The target is the bacterial large ribosomal subunit protein uL23.

Target sequence: MKDPYSIIVKPHITEKSVALSYGSDRIKDEAELVRKYTFIVNRDANKIEIKQAIEAIYNKAINVTDVRTIKVLGKKRRRGQSTGYEPDRKKAIITLAKGQMLEDYGV

Starting nanobody, numbered sequentially along the chain: QVQLVESGGGLVQPGGRLRLSCAASGFTSTPISMQWYRQSPGTERELVAAINLNTGSADYGDSVKGRFTISRDNAKTTVYLEMNSLKPEDTATYYCSAYRGFEQYWGRGTQVTVSS

Predicted starting complex, target first:
Amino acid sequence: MKDPYSIIVKPHITEKSVALSYGSDRIKDEAELVRKYTFIVNRDANKIEIKQAIEAIYNKAINVTDVRTIKVLGKKRRRGQSTGYEPDRKKAIITLAKGQMLEDYGV
Amino acid sequence: QVQLVESGGGLVQPGGRLRLSCAASGFTSTPISMQWYRQSPGTERELVAAINLNTGSADYGDSVKGRFTISRDNAKTTVYLEMNSLKPEDTATYYCSAYRGFEQYWGRGTQVTVSS
């Protein structure tokens, strides 16, 4: 399946990821700001797929200039006598071209 | 209000065909993709097909590949599922879905029953 929503699972919203989305405080000109956004993505997704999926979901007018991926290992969970596993996840931090932003990132 | 409305379900014999429709309304901008899922009692909901509304590119689940075709009519924000060579195991409630951002919206479903 090549559906962009099979690649990009959801925004990853934390204090750190929100701070990255505002860019640097020392740059006053919004046209020069470089913003970064964090997502949970399919664990098998590569950087090219992630870039293409984000550009499809958020309109091809934006340009993703960098993708960094981080593996997040799943944990074993126990509930009484049963045992389950959380699946491994992957985080992606994407960088947009200067002056661009994602609308509704935390929605 | 976002609405997804399925139609076209029914009872059909094995080897038959059906065409499902899903009309979307209430989106502030056209969704970039729409999907069909199905669910039989006692099973998890299964992705059947997805289509990119901008490009027309389509993807299918393995169990329906070659038998089902998803298509679009962007003027009406409507997608179709052409179902051919139907088998009893295709019997399910078929649901349309779409995303706005990362929120997924569902229709009420339409029943497809394949039986002699």

Nothing here was measured: every structure and every effect on binding is a model's prediction.

The first mutant is Gly101→Arg + Phe102→Trp, both in CDR3, and predicted affinity rises sharply. Glycine offered only a backbone hydrogen bond to the target's Tyr5. Arginine keeps it, adds another to the backbone of target Ile57, lies against Tyr58 and Asp104, and forms salt bridges with target Glu103 and Asp104. Tryptophan occupies the same largely hydrophobic patch as phenylalanine (target Tyr5, Ile8, Pro11, Phe39, Ile57 and Tyr58), giving up Val9 and Lys10 but reaching Ile54 and hydrogen-bonding to Tyr58. Either swap could account for the gain, and the pair becomes the incumbent.

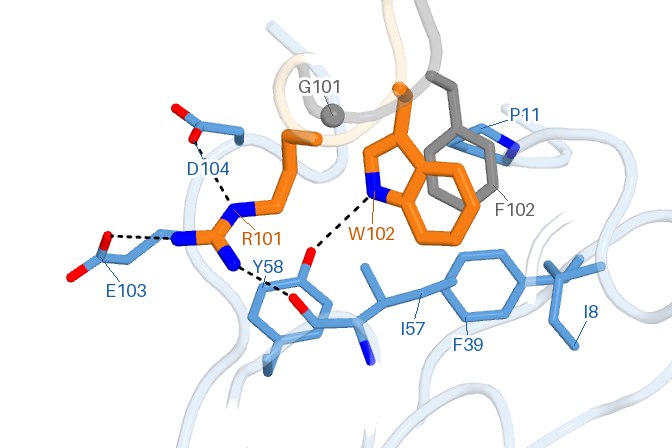
Gly101→Arg + Phe102→Trp near target Phe39, Tyr58, Glu103 and Asp104, with old side chains gray, new ones orange and target residues blue. Throughout, dashed lines are the polar contacts of just the one model drawn; the discussion ignores those that don't recur across predictions.

Tyr99→Ile + Arg101→Tyr, also in CDR3, is predicted to bind much more weakly. The incumbent rests Tyr99 against the target's Tyr5; the mutant has no reliable placement, so its contacts cannot be read. Losing an aromatic partner for Tyr5 and a positive charge beside acidic residues could both matter.

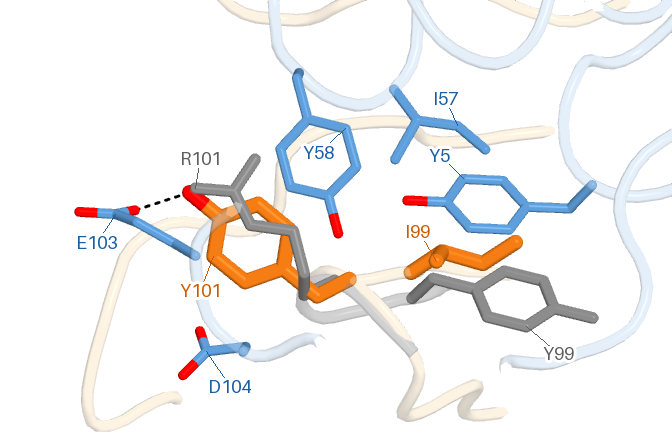
Tyr99→Ile + Arg101→Tyr with target Tyr5, Tyr58, Glu103 and Asp104.

Ser57→Leu + Arg101→Glu is expected to hurt badly, and the model cannot settle on a complex. The binder's Ser57, in CDR2, only grazed target Met1. Glutamate at 101 would face the target's Glu103 and Asp104, so repulsion is plausible, though untested apart from the leucine.

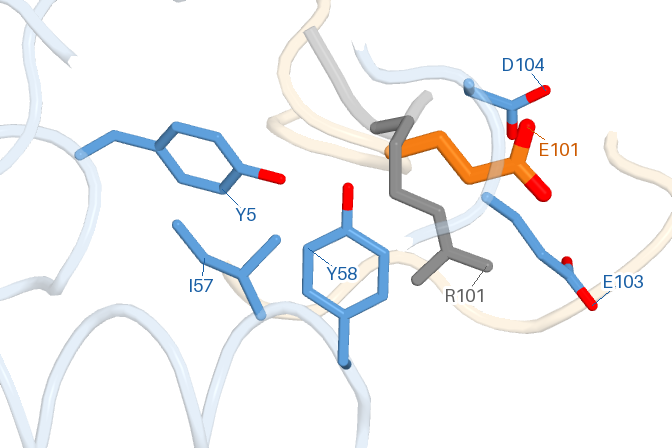
Arg101→Glu laid onto the incumbent's pose, with target Tyr58, Glu103 and Asp104.

With Tyr99→Val + Trp102→Leu, predicted affinity falls steeply. Two CDR3 rings that met the target's Tyr5 give way to smaller aliphatic groups, and no dependable pose emerges. Leucine probably covers less of the hydrophobic patch, and its side chain cannot hydrogen-bond to target Tyr58.

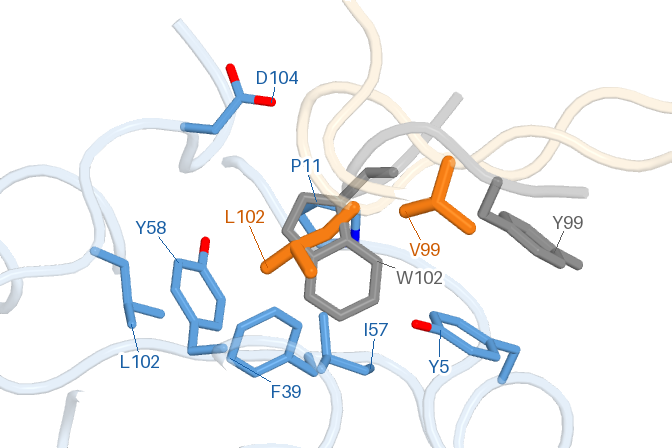
Tyr99→Val + Trp102→Leu with target Tyr5, Pro11, Phe39 and Tyr58.

For Ser57→Tyr + Arg101→Ala, predicted affinity is far lower and the docking uncertain. Alanine lacks arginine's reach and charge, while tyrosine adds bulk at the fringe near target Met1. The starting design docked with glycine at 101, so a short side chain there may not be the whole explanation.

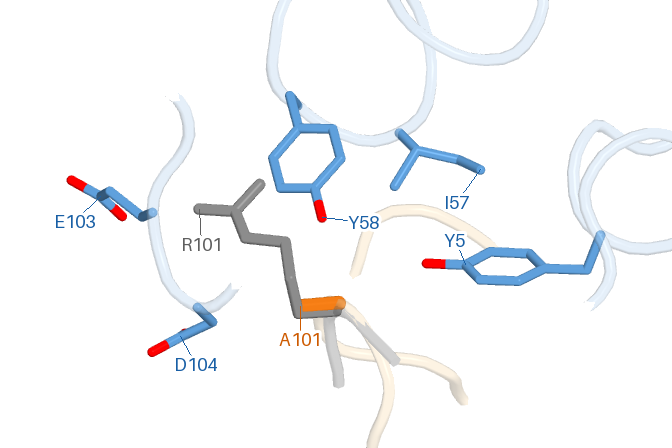
Arg101→Ala with target Tyr5, Tyr58, Glu103 and Asp104.

Ser33→Asn + Trp102→Ile is predicted to bind far more weakly, with no clear binding mode. Ser33, in CDR1, hydrogen-bonded to the target's Asp3, and the longer asparagine may not reproduce that geometry. Isoleucine is hydrophobic but a poor replacement for the broad indole face at 102.

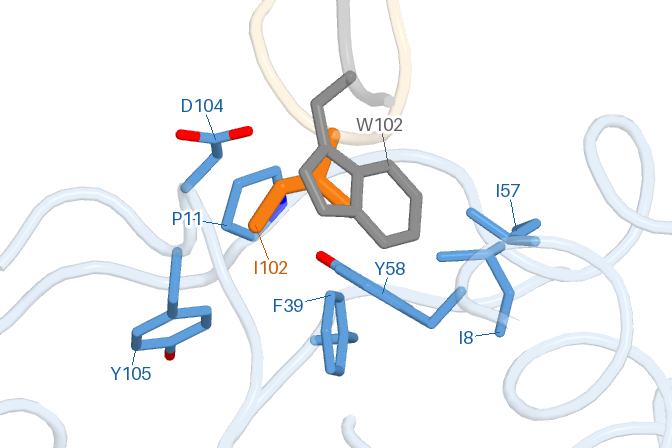
Trp102→Ile with target Ile8, Pro11, Phe39 and Tyr58.

Ile32→Val + Glu103→Arg is expected to help, plainly though not dramatically. In CDR1, isoleucine touched the target's Ile57; the shorter valine sits against Pro4 and Tyr5 instead, and neighboring Ser33 now packs against target Asp3 as well as bonding to it. The binder's residue 103, in CDR3, makes no lasting contact in either form, although a more positive loop might suit the acidic surface nearby. Arg101 actually loses its salt bridge to target Asp104, so that bond appears dispensable. Neither swap is isolated, and both pass into the new incumbent.

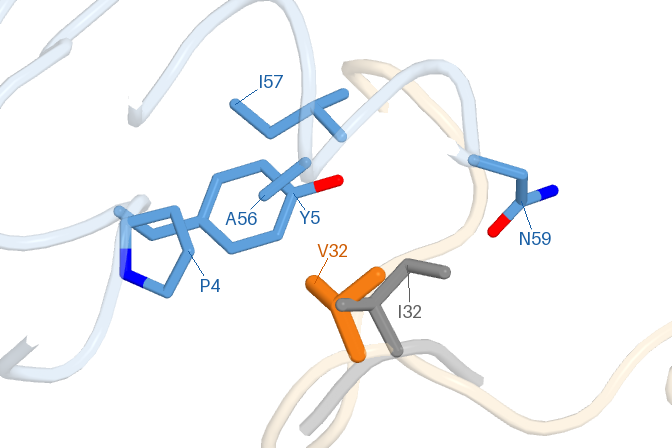
Ile32→Val with target Pro4, Tyr5 and Ile57.

Predicted affinity drops heavily with Tyr99→Ala + Arg101→Ile. Alanine removes the ring that met target Tyr5, and isoleucine has no polar tip to offer the neighborhood of target Ile57 and Asp104. The pose is too uncertain to show which matters more.

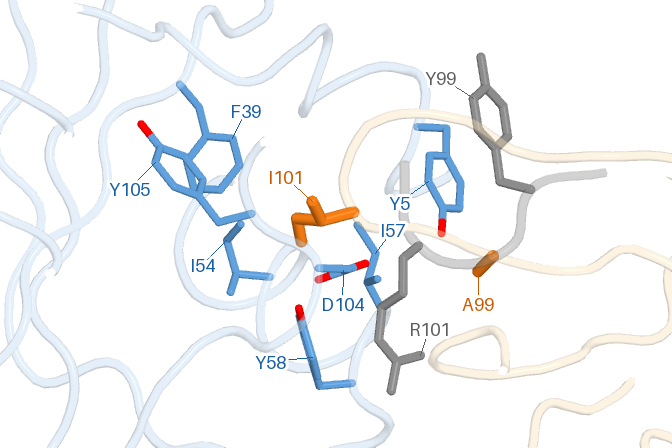
Tyr99→Ala + Arg101→Ile with target Tyr5, Ile57, Tyr58 and Asp104.

Val32→Phe + Asn52→Ser is expected to hurt a great deal and yields no trustworthy complex. Phenylalanine may be too large for valine's place against target Pro4 and Tyr5. In CDR2, serine may fall short of the Met1 backbone, which Asn52 reached with a hydrogen bond.

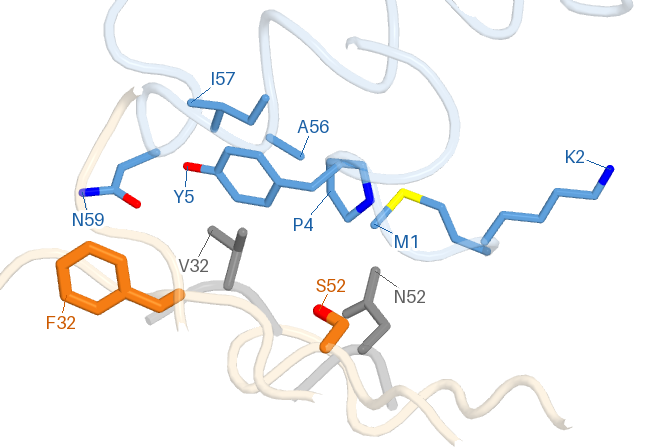
Val32→Phe + Asn52→Ser with target Met1, Pro4 and Tyr5.

Asn52→Tyr + Trp102→Leu is likewise predicted to bind much more weakly, its position on the target unresolved. A bulky ring replaces the amide that bonded to target Met1, and leucine again replaces the indole. Every aliphatic residue tried at 102 so far accompanies a large loss, suggesting a need for a ring, though each had a partner swap.

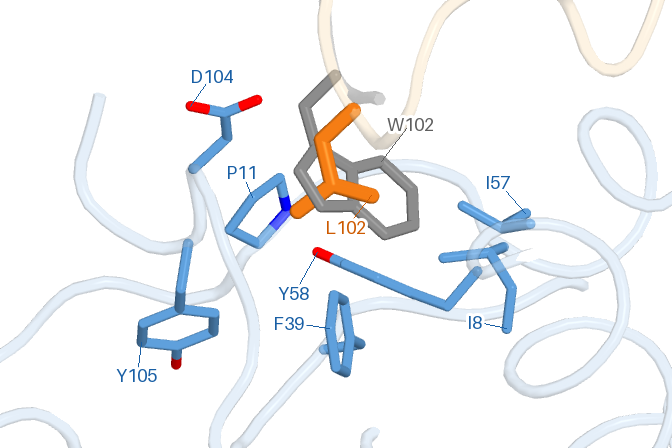
Trp102→Leu with target Pro11, Phe39, Ile57 and Tyr58.

Asp59→Asn + Tyr99→Asn leaves predicted affinity far lower, without a convincing pose. The binder's Asp59, in CDR2, only brushed target Lys2, though its charge may have counted. The more obvious loss is at 99, where a small amide offers the target's Tyr5 little surface.

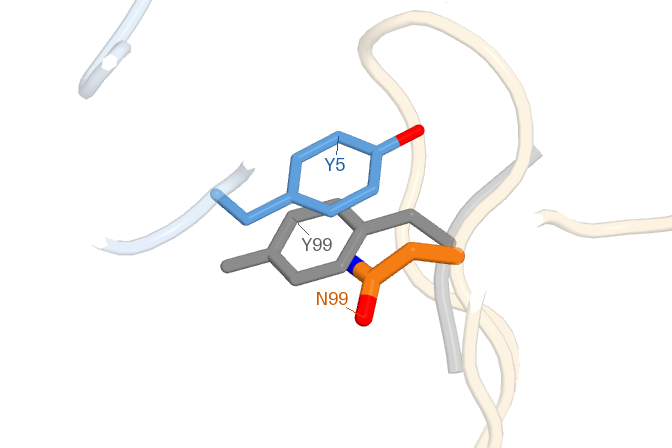
Tyr99→Asn with target Tyr5.

With Tyr99→Asp + Arg101→Lys, predicted affinity again falls a long way, and the model finds no firm arrangement. Lysine retains the charge but lacks arginine's flat, hydrogen-bonding guanidinium group. Because aspartate simultaneously replaces the ring beside target Tyr5 with a negative charge, lysine cannot be judged alone.

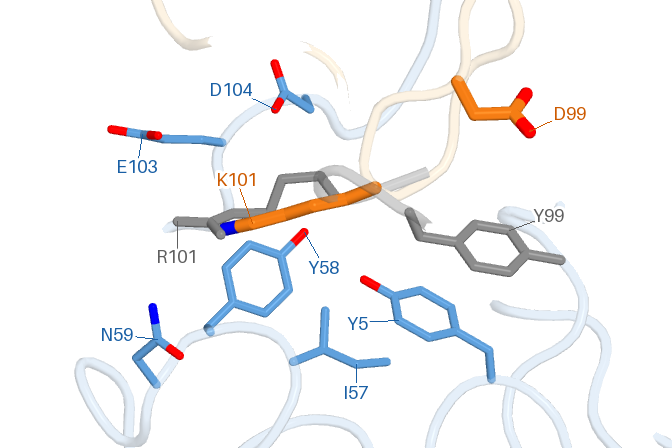
Tyr99→Asp + Arg101→Lys with target Tyr5, Ile57, Glu103 and Asp104.

Tyr99→Phe + Arg101→Thr is expected to hurt severely. Phenylalanine preserves a ring for target Tyr5, yet the complex is still ill-defined. The missing hydroxyl could matter, as could threonine's much shorter reach toward the backbone of target Ile57.

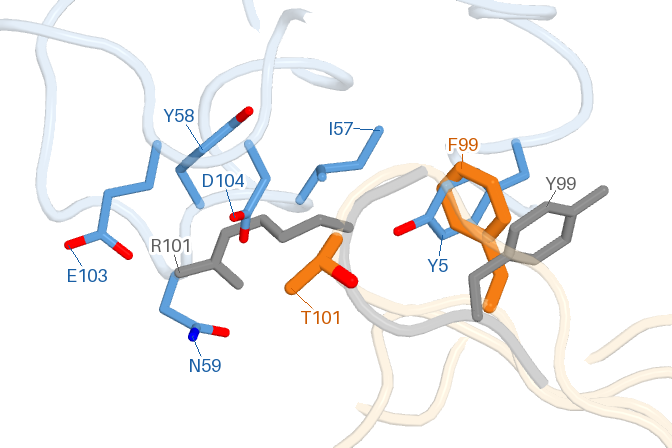
Tyr99→Phe + Arg101→Thr laid onto the incumbent's pose, with target Tyr5, Ile57 and Asp104.

Ser33→Trp + Arg101→Thr is predicted to bind far more weakly, but here the contacts are readable. Tryptophan spreads over target Met1, Asp3, Pro4 and Tyr5, sacrificing serine's hydrogen bond to Asp3, and Val32 loses its hold on Pro4 and Tyr5. Threonine keeps the backbone bond to Tyr5, still touches Tyr58 and Asp104, and hydrogen-bonds to Asp104, but the bond to Ile57 disappears. In CDR2, Asn54 gains a hydrogen bond to target Asn59, while the binder's Asp59 meets Lys2 and bonds to the Asp3 backbone. These new contacts apparently do not repay the ones displaced.

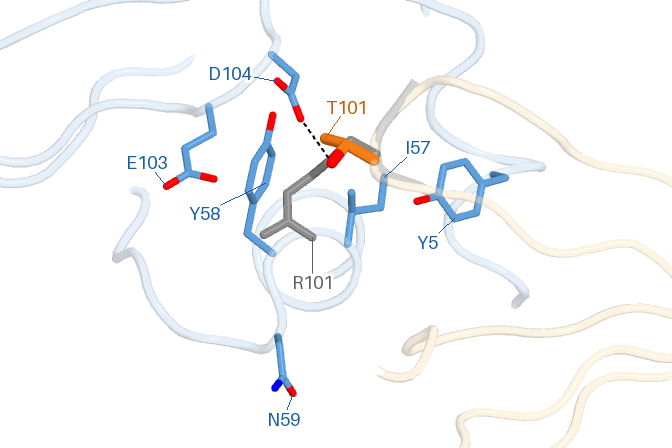
Arg101→Thr with target Tyr5, Ile57, Tyr58 and Asp104.

Predicted affinity is much lower for Ser29→His + Asp59→Trp, which the model cannot place with assurance. Ser29, in CDR1, merely skimmed target Asn59, as the binder's Asp59 did Lys2. Such faint contacts do not explain the loss; added bulk at the rim is one possibility.

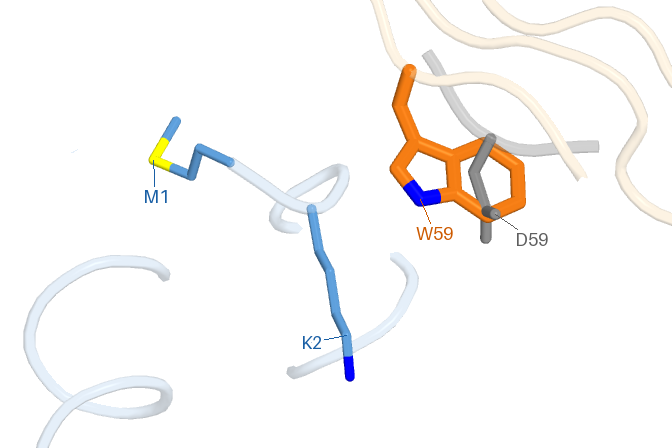
Asp59→Trp with target Met1 and Lys2.

Ser33→Thr + Thr55→Val is expected to hurt greatly, despite looking conservative, and leaves the pose in doubt. Threonine keeps a hydroxyl for target Asp3, but its extra methyl may crowd the site. Thr55, in CDR2, hardly reached target Met1, so the contacts say little about the valine.

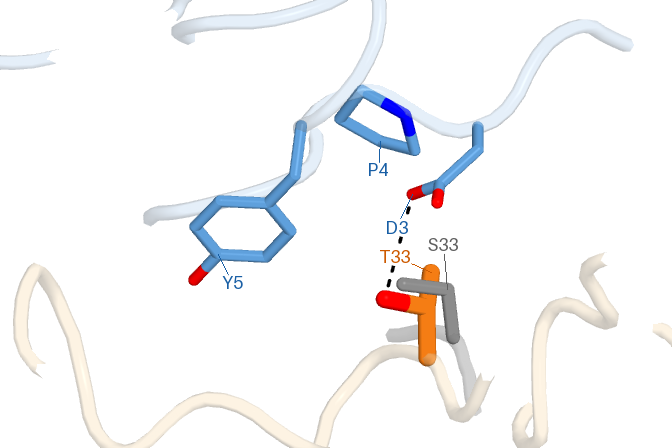
Ser33→Thr with target Asp3, Pro4 and Tyr5.

Ser33→Gly + Gln35→Lys brings a large fall in predicted affinity and no well-defined complex. Both original CDR1 side chains hydrogen-bonded to the target's Asp3. Glycine deletes one of those partners, and lysine, although complementary in charge, may not match glutamine's geometry.

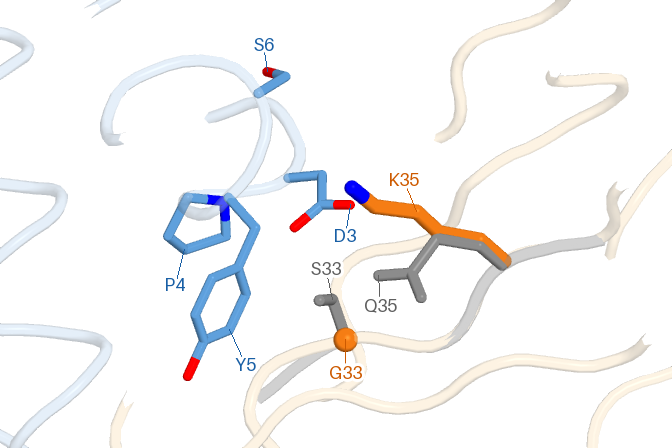
Ser33→Gly + Gln35→Lys laid onto the incumbent's pose, with target Asp3, Pro4 and Tyr5.

The best design is therefore the incumbent carrying Ile32→Val + Gly101→Arg + Phe102→Trp + Glu103→Arg. It is predicted to bind far more tightly than the start, with moderate confidence in its modelled interface.

Final sequence: QVQLVESGGGLVQPGGRLRLSCAASGFTSTPVSMQWYRQSPGTERELVAAINLNTGSADYGDSVKGRFTISRDNAKTTVYLEMNSLKPEDTATYYCSAYRRWRQYWGRGTQVTVSS

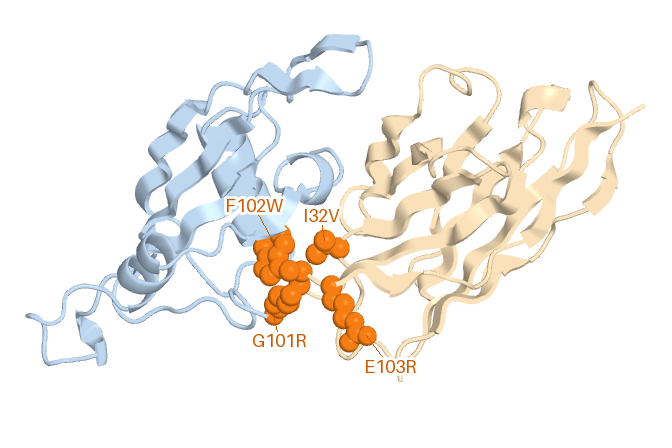
The final complex, with the target pale blue, the binder pale orange and side chains that differ from the start as orange spheres.

For this target, the predictions favor a CDR3 with a large aromatic at 102, tryptophan in the best design, covering the target's Tyr5, Ile8, Pro11, Phe39, Ile54, Ile57 and Tyr58 and hydrogen-bonding to Tyr58. Beside it they favor arginine at 101, bonding to target Tyr5 and Ile57 and lying along Tyr58 and Asp104, and tyrosine at 99 against Tyr5. Arginine at binder position 103 is compatible with the best result but has no steady contact.

The target's N-terminal stretch appears to want compact, well-placed partners: Val32 against Pro4 and Tyr5, Ser33 and Gln35 hydrogen-bonding to Asp3, Ala50 tucked against that same aspartate, and Asn52 bonding to the Met1 backbone. Since every swap was made in a pair, these preferences remain inferences. The predictions argue against aliphatic residues at 102, replacing Tyr99 or Arg101, disturbing the hydrogen bonds to target Asp3, and adding bulk at binder positions 32, 33 and 52 or around the rim.